Side-chain substitutions in a minibinder for a Streptomyces STAS domain

The target is a STAS domain-containing protein from Streptomyces.

Target sequence: MDRENIGSATPARLRVEVRTVDEEIELLAPVGELDHHTSELLRAPLDDALEAGRSRLVVDCSGLEFCDSTGLNVLLGARLGAEAAGGGVHLVGMRPAVARVFQITGADAVFTVHETLATALPA

Starting binder sequence: NNLEEEIKIIEIQIEILEREEIIAQERLQELEEQFDDDDDEEVEKLKKIIIELIEMVREQIKKLKKKRKKVKKKLKKKKKKKKKKKKKKKKYHN

Every structure and binding effect described here is a computed prediction, not a measurement.

The first candidate carries Q60N in the binder's second helix, where Gln60 forms a hydrogen bond with the target's Asn73. The predicted verdict is an improved binder. Asn60 makes the same bond with a side chain one methylene shorter. A less flexible amide may cost less to hold in place, although the contacts themselves do not explain the gain. This candidate becomes the parent, the best design so far and the base for further substitutions.

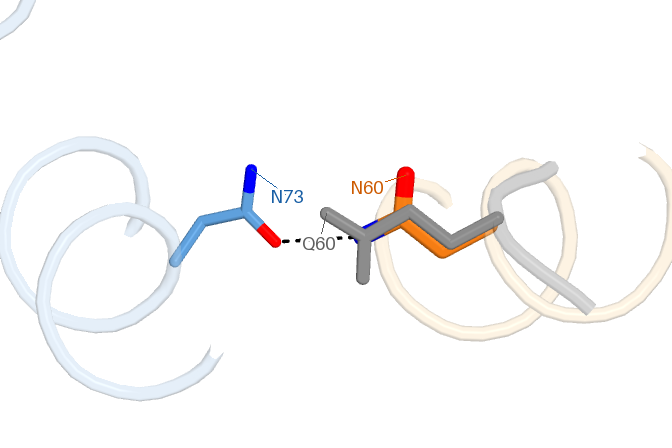
Q60N beside target Asn73, with the old side chain in gray, the new one in orange and the target in blue. Each close-up shows one of several predicted models, with close polar atoms joined by dashes; the description keeps to bonds found in a majority of the models.

The next candidate combines I50F and N60S, both in the second helix. In the parent, Ile50 rests against target Ile104 and Thr105, and Asn60 bonds to target Asn73. The variant is predicted to be a far worse binder than the parent, and it cannot be placed on the target reliably. The phenyl ring may be too bulky, or serine too short to reach Asn73, but the two effects cannot be separated. The parent stays.

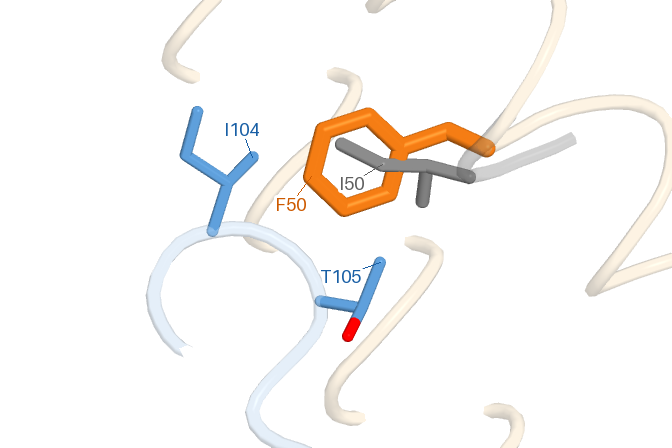
I50F with target Ile104 and Thr105.

Q13F and L53V alter one helix each. Gln13, in the first, lies against target Leu80 and hydrogen-bonds to its backbone, while Leu53 contacts target Leu72 and Thr105. In silico, affinity falls far below the parent's, and no dependable binding arrangement emerges. Phenylalanine has no side-chain hydrogen-bond donor, and valine has less reach than leucine, so either substitution could be responsible. Neither is kept.

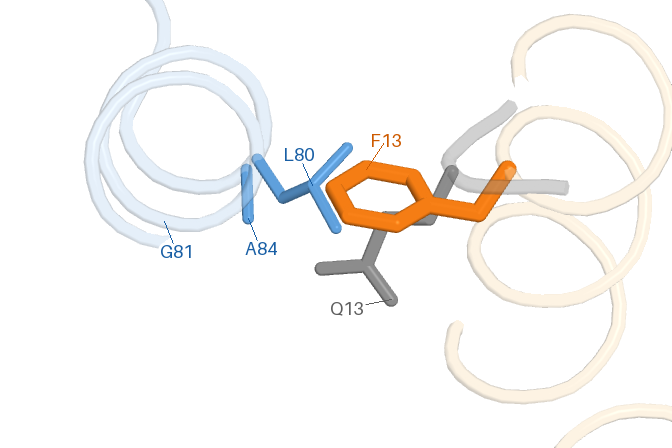
Q13F, overlaid on the parent's pose, near target Leu80, Gly81 and Ala84.

Q13Y on its own replaces the same glutamine, with its hold on the side chain and backbone of target Leu80. Swapping in tyrosine is predicted to leave a much weaker binder, whose position on the target is uncertain. Here the loss belongs to position 13 alone. A rigid ring with a distant hydroxyl probably cannot reproduce the backbone bond made by a slender amide. The parent is unchanged.

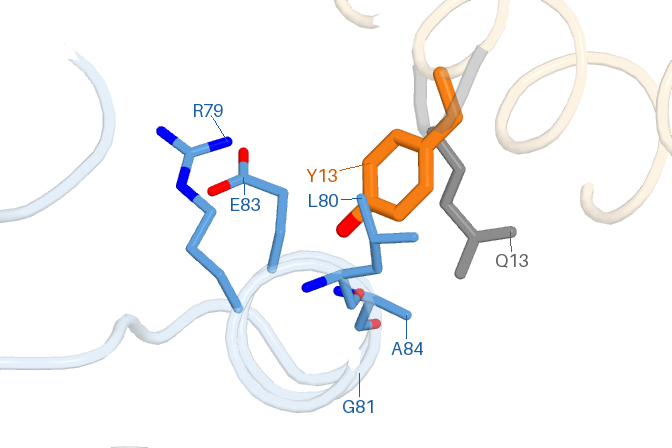
Q13Y, overlaid on the parent's pose, near target Arg79, Leu80, Gly81, Glu83 and Ala84.

Another candidate pairs R27K in the first helix with L46D in the second. Both original residues contact target Ile104, and Arg27 also hydrogen-bonds to the backbone of target Gln103. The pair is expected to strengthen the complex. Lys27 gives up that bond and lies against Ile104 and Gly106, while Asp46 still touches Ile104 and adds a salt bridge to target Arg100. Binder Ile49 loses contact with target Val101. The new charge pairing plausibly outweighs these losses, though neither substitution is tested alone. Both pass into the new parent.

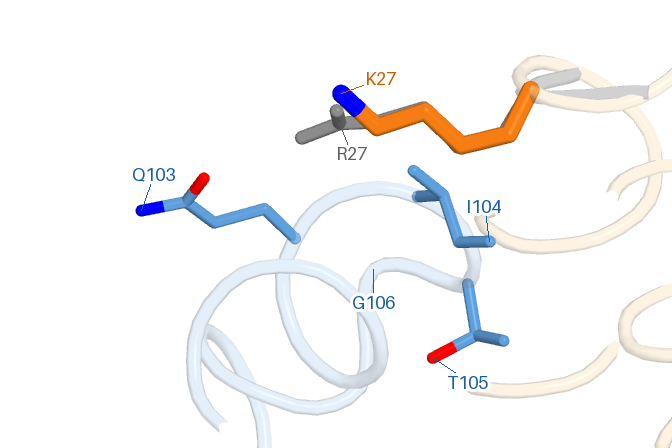
R27K beside target Gln103, Ile104, Thr105 and Gly106.

I50N changes only the isoleucine that meets target Ile104 and Thr105. The computed verdict is a severely impaired binder, with no trustworthy placement on the target. Asparagine is close to isoleucine in size but polar, and burying an amide without hydrogen-bond partners is costly. The site therefore appears to need a nonpolar side chain, and Ile50 stays.

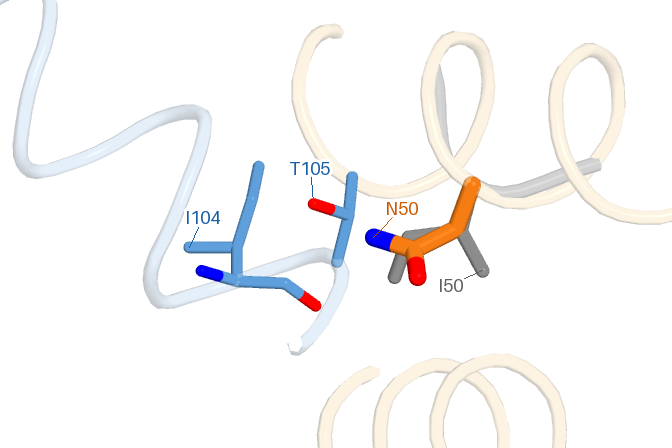
I50N, overlaid on the parent's pose, with target Ile104 and Thr105.

E42M and D46L come together in the second helix. Glu42 and Asp46 each form a salt bridge with target Arg100, and Asp46 also touches target Ile104. Against this target, the variant is modelled as a far poorer binder than the parent. Leu46 keeps the Ile104 contact, but Met42 finds no lasting partner. The likely cause is that Arg100 is left without a countercharge from the binder. Both acids are retained.

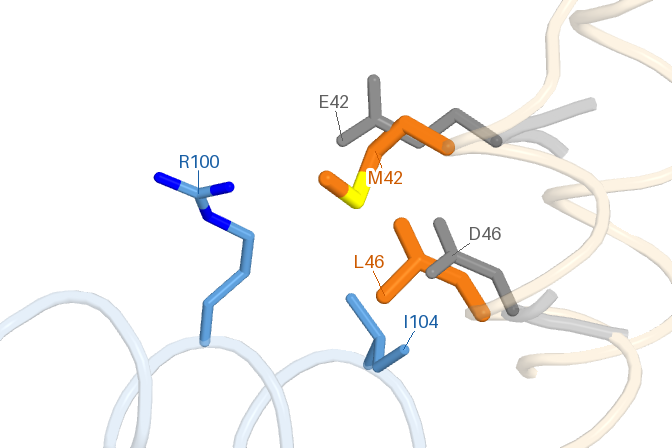
D46L and E42M with target Arg100 and Ile104.

The following candidate carries E20N and E42D. Glu20, in the first helix, leans on target Val110, and Glu42 pairs with target Arg100. Computed affinity is on par with the parent's. Asn20 still meets Val110, whereas the shorter Asp42 makes no consistent target contact. Elsewhere, binder Lys27 gains target Thr105 and binder Ile16 loses target Glu83. The bridge from position 42 seems dispensable, perhaps because Asp46 remains to pair with Arg100. The parent stands.

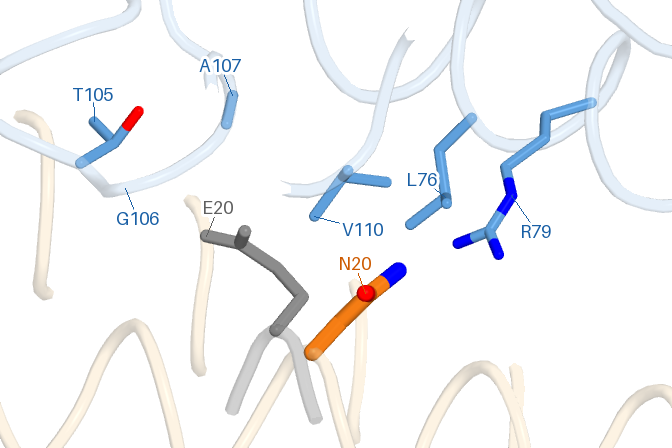
E20N among target Leu76, Arg79, Thr105, Gly106, Ala107 and Val110.

E20H alone replaces the glutamate lying against target Val110. Histidine is predicted to leave an about equally good binder. His20 keeps that contact, reaches target Ala107 and hydrogen-bonds to the backbone of target Thr105. These additions bring no evident benefit, possibly because the new bond only replaces bonds to water. The substitution is not adopted.

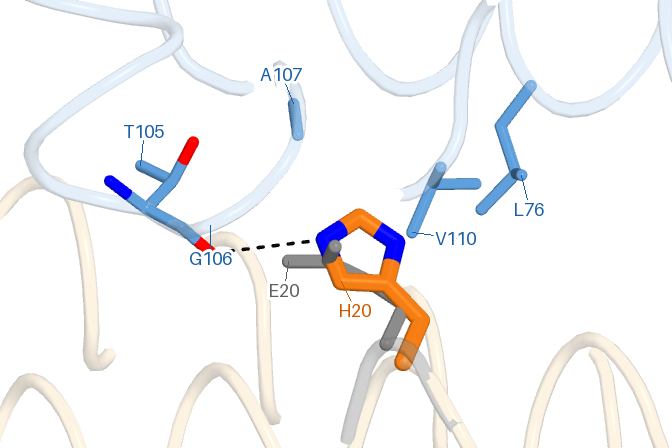
E20H among target Leu76, Thr105, Gly106, Ala107 and Val110.

R19L is tried with E42S. Arg19, in the first helix, only grazes target Ala109, while Glu42 has its bridge to target Arg100. The pair is expected to leave the complex about as stable as before. Leu19 has no persistent target contact, and Ser42 just brushes Arg100. Binder Glu20 gains a hydrogen bond to the backbone of target Ala107, and binder Lys27 loses target Gly106. Again Asp46 may be enough for Arg100. The parent is kept.

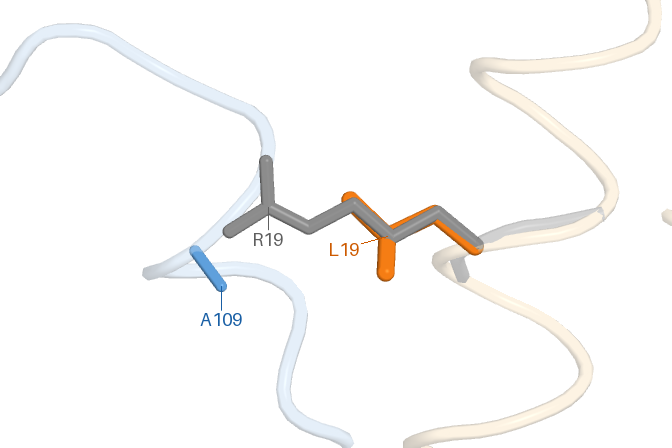
R19L near target Ala109.

R19Q and I49M replace the arginine at the edge of target Ala109 and a second-helix isoleucine that now contacts target Ile104. The predicted verdict is an equivalent binder. Gln19 makes no lasting contact, while Met49 extends to target Ser69, Val101 and Thr105 in place of Ile104. The wider reach may be offset by the cost of ordering a flexible methionine. Neither substitution goes forward.

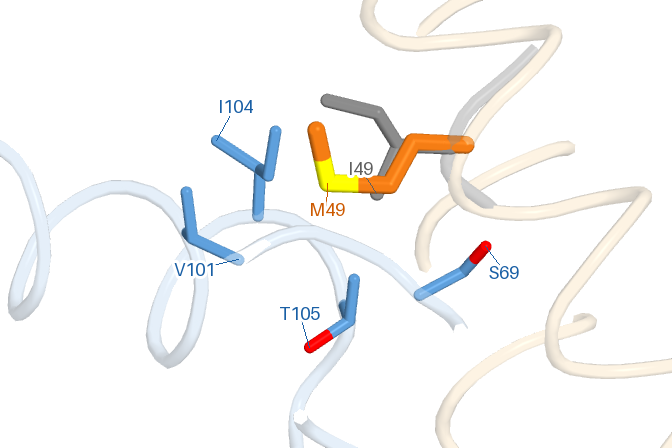
I49M among target Ser69, Val101, Ile104 and Thr105.

I50V is combined with N60Q, which restores the starting glutamine. In the parent, Ile50 meets target Ile104 and Thr105, and Asn60 bonds to target Asn73. The variant is modelled as roughly as good a binder as the parent. Val50 keeps only the Thr105 contact, and Gln60 preserves the hydrogen bond. Valine is branched and nonpolar like isoleucine, which may explain why it is tolerated where asparagine is not. The contacts do not show why the earlier advantage of Asn60 goes unseen in this pairing. The parent remains.

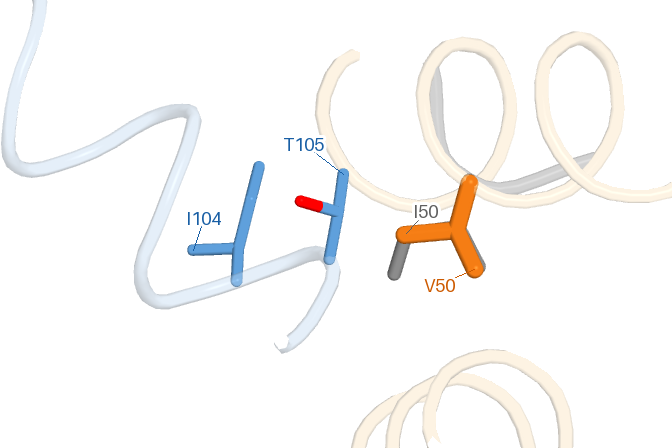
I50V with target Ile104 and Thr105.

Q13Y returns, now with L17F one helical turn away. Gln13 and Leu17 both lie against target Leu80, and Gln13 bonds to its backbone. In silico, affinity declines sharply relative to the parent. Tyr13 contacts target Leu80 and Ala84, and Phe17 contacts target Leu76 and Leu80, but the backbone bond is gone, as is the contact between binder Glu20 and target Val110. Added aromatic surface apparently fails to compensate for losing the glutamine. Both substitutions are dropped.

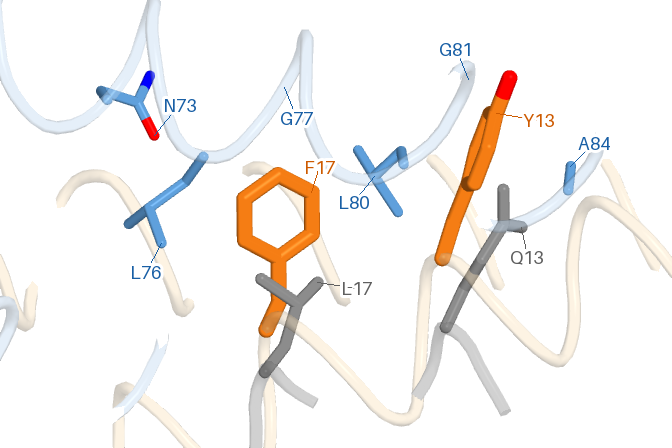
Q13Y and L17F near target Asn73, Leu76, Gly77, Leu80, Gly81 and Ala84.

The next pair is E20A and M56L. Glu20 touches target Val110, and Met56, in the second helix, spans target Ser69, Thr70 and Asn73. Together they are predicted to give a stronger binder. Ala20 only skims target Leu76 and Val110, Leu56 keeps Ser69 and Asn73 but not Thr70, and binder Lys27 gains target Thr105. Alanine favors helices and avoids placing a charge beside nonpolar residues, while leucine is less flexible than methionine. Either could help, so the credit stays with the pair, and this candidate becomes the parent.

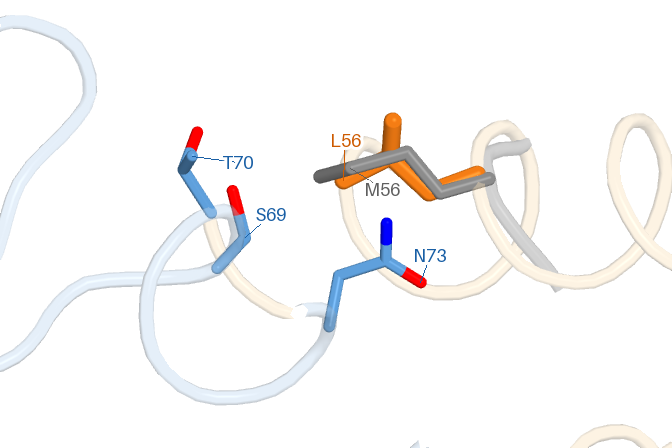
M56L with target Ser69, Thr70 and Asn73.

I12K and E52D follow. Ile12, in the first helix, makes marginal contact with target Glu83, and Glu52, in the second, hydrogen-bonds to target Ser69. The expected strength of the complex is essentially unchanged. Lys12 lies along Glu83 and forms a salt bridge with it, while the shorter Asp52 loses the hydrogen bond and scarcely reaches Ser69. Gain and loss may cancel, or both may be small. The parent is retained.

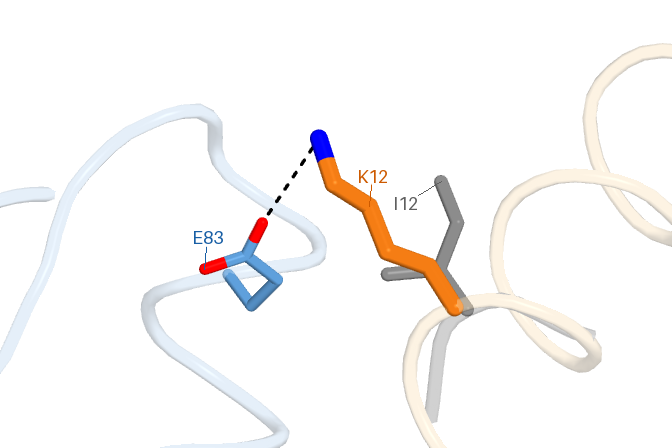
I12K beside target Glu83.

K85G falls in the lysine-rich end of the second helix, where Lys85 has no regular contact with the target. The computed verdict is a comparable binder. Gly85 makes no such contact either. Glycine tends to destabilize helices, but this position is probably too remote from the interface for that to matter. Lys85 stays.

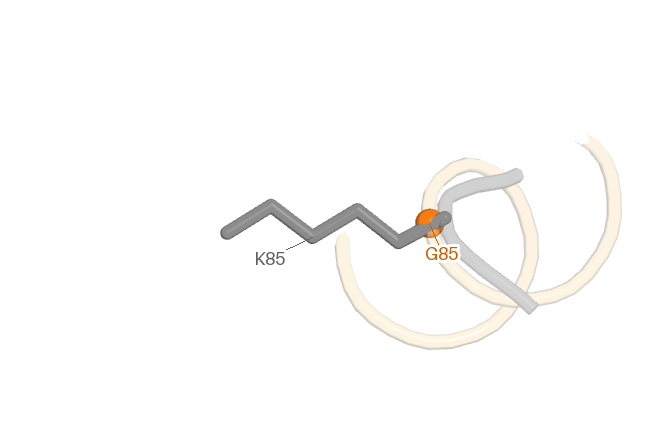
K85G, with no target residue close enough to be drawn.

Q13D and K27Q both alter the first helix. Gln13 contacts target Leu80 and bonds to its backbone, and Lys27 lies across target Ile104, Thr105 and Gly106. The variant is predicted to bind far worse than the parent, and its placement is unreliable. A negatively charged aspartate cannot donate a hydrogen bond to a backbone carbonyl, which fits the other losses at position 13, although Gln27 may also contribute. The parent stays.

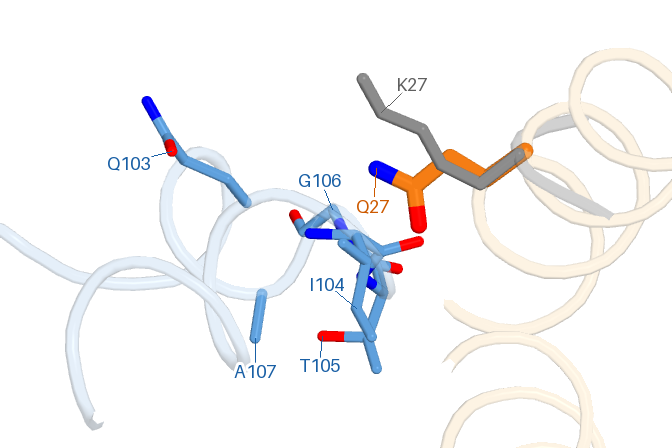
K27Q, overlaid on the parent's pose, near target Gln103, Ile104, Thr105, Gly106 and Ala107.

The best design overall is thus the parent carrying E20A, R27K, L46D, M56L and Q60N. It is predicted to bind far better than the starting design, and its interface is modelled with confidence.

Final binder sequence: NNLEEEIKIIEIQIEILERAEIIAQEKLQELEEQFDDDDDEEVEKDKKIIIELIELVRENIKKLKKKRKKVKKKLKKKKKKKKKKKKKKKKYHN

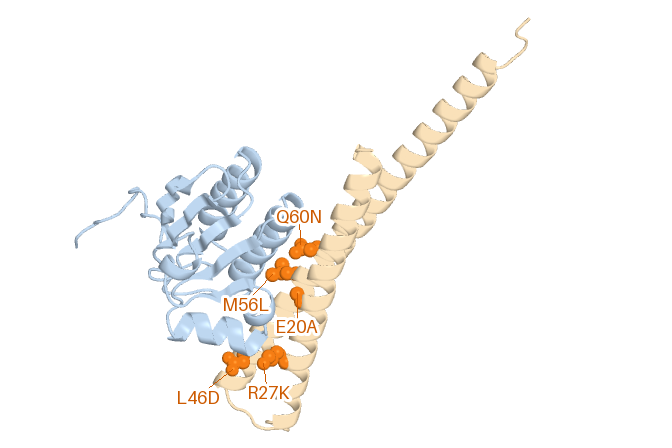
The whole final complex, with the target in pale blue, the binder in pale orange and the side chains that differ from the start as orange spheres.

The predictions favor a binder whose two helices cover the target's nonpolar surface with aliphatic side chains and add a few well-placed polar bonds. On the first helix, Gln13 supplies the bond to the backbone of target Leu80, flanked by Ile9, Ile16 and Leu17 against the target stretch from Leu76 to Ala84. Ile23 and Lys27 cover the region around target Gly106. Position 20 accepts varied side chains, with alanine in the best design.

On the second helix, the predictions favor a branched aliphatic residue at position 50, facing target Ile104 and Thr105, and an acid for target Arg100, with Asp46 apparently sufficient when Glu42 is replaced. Leu53 meets target Leu72 and Thr105, Glu52 and Leu56 meet target Ser69, and an amide at position 60, preferably asparagine, bonds to target Asn73.

The changes to avoid, by these predictions, are replacing Gln13 with an aromatic or acidic residue, putting a polar or possibly a bulky side chain at position 50, and removing both acids facing target Arg100. Extra contacts from positions 12, 20 and 49 bring no clear predicted gain in the candidates tried.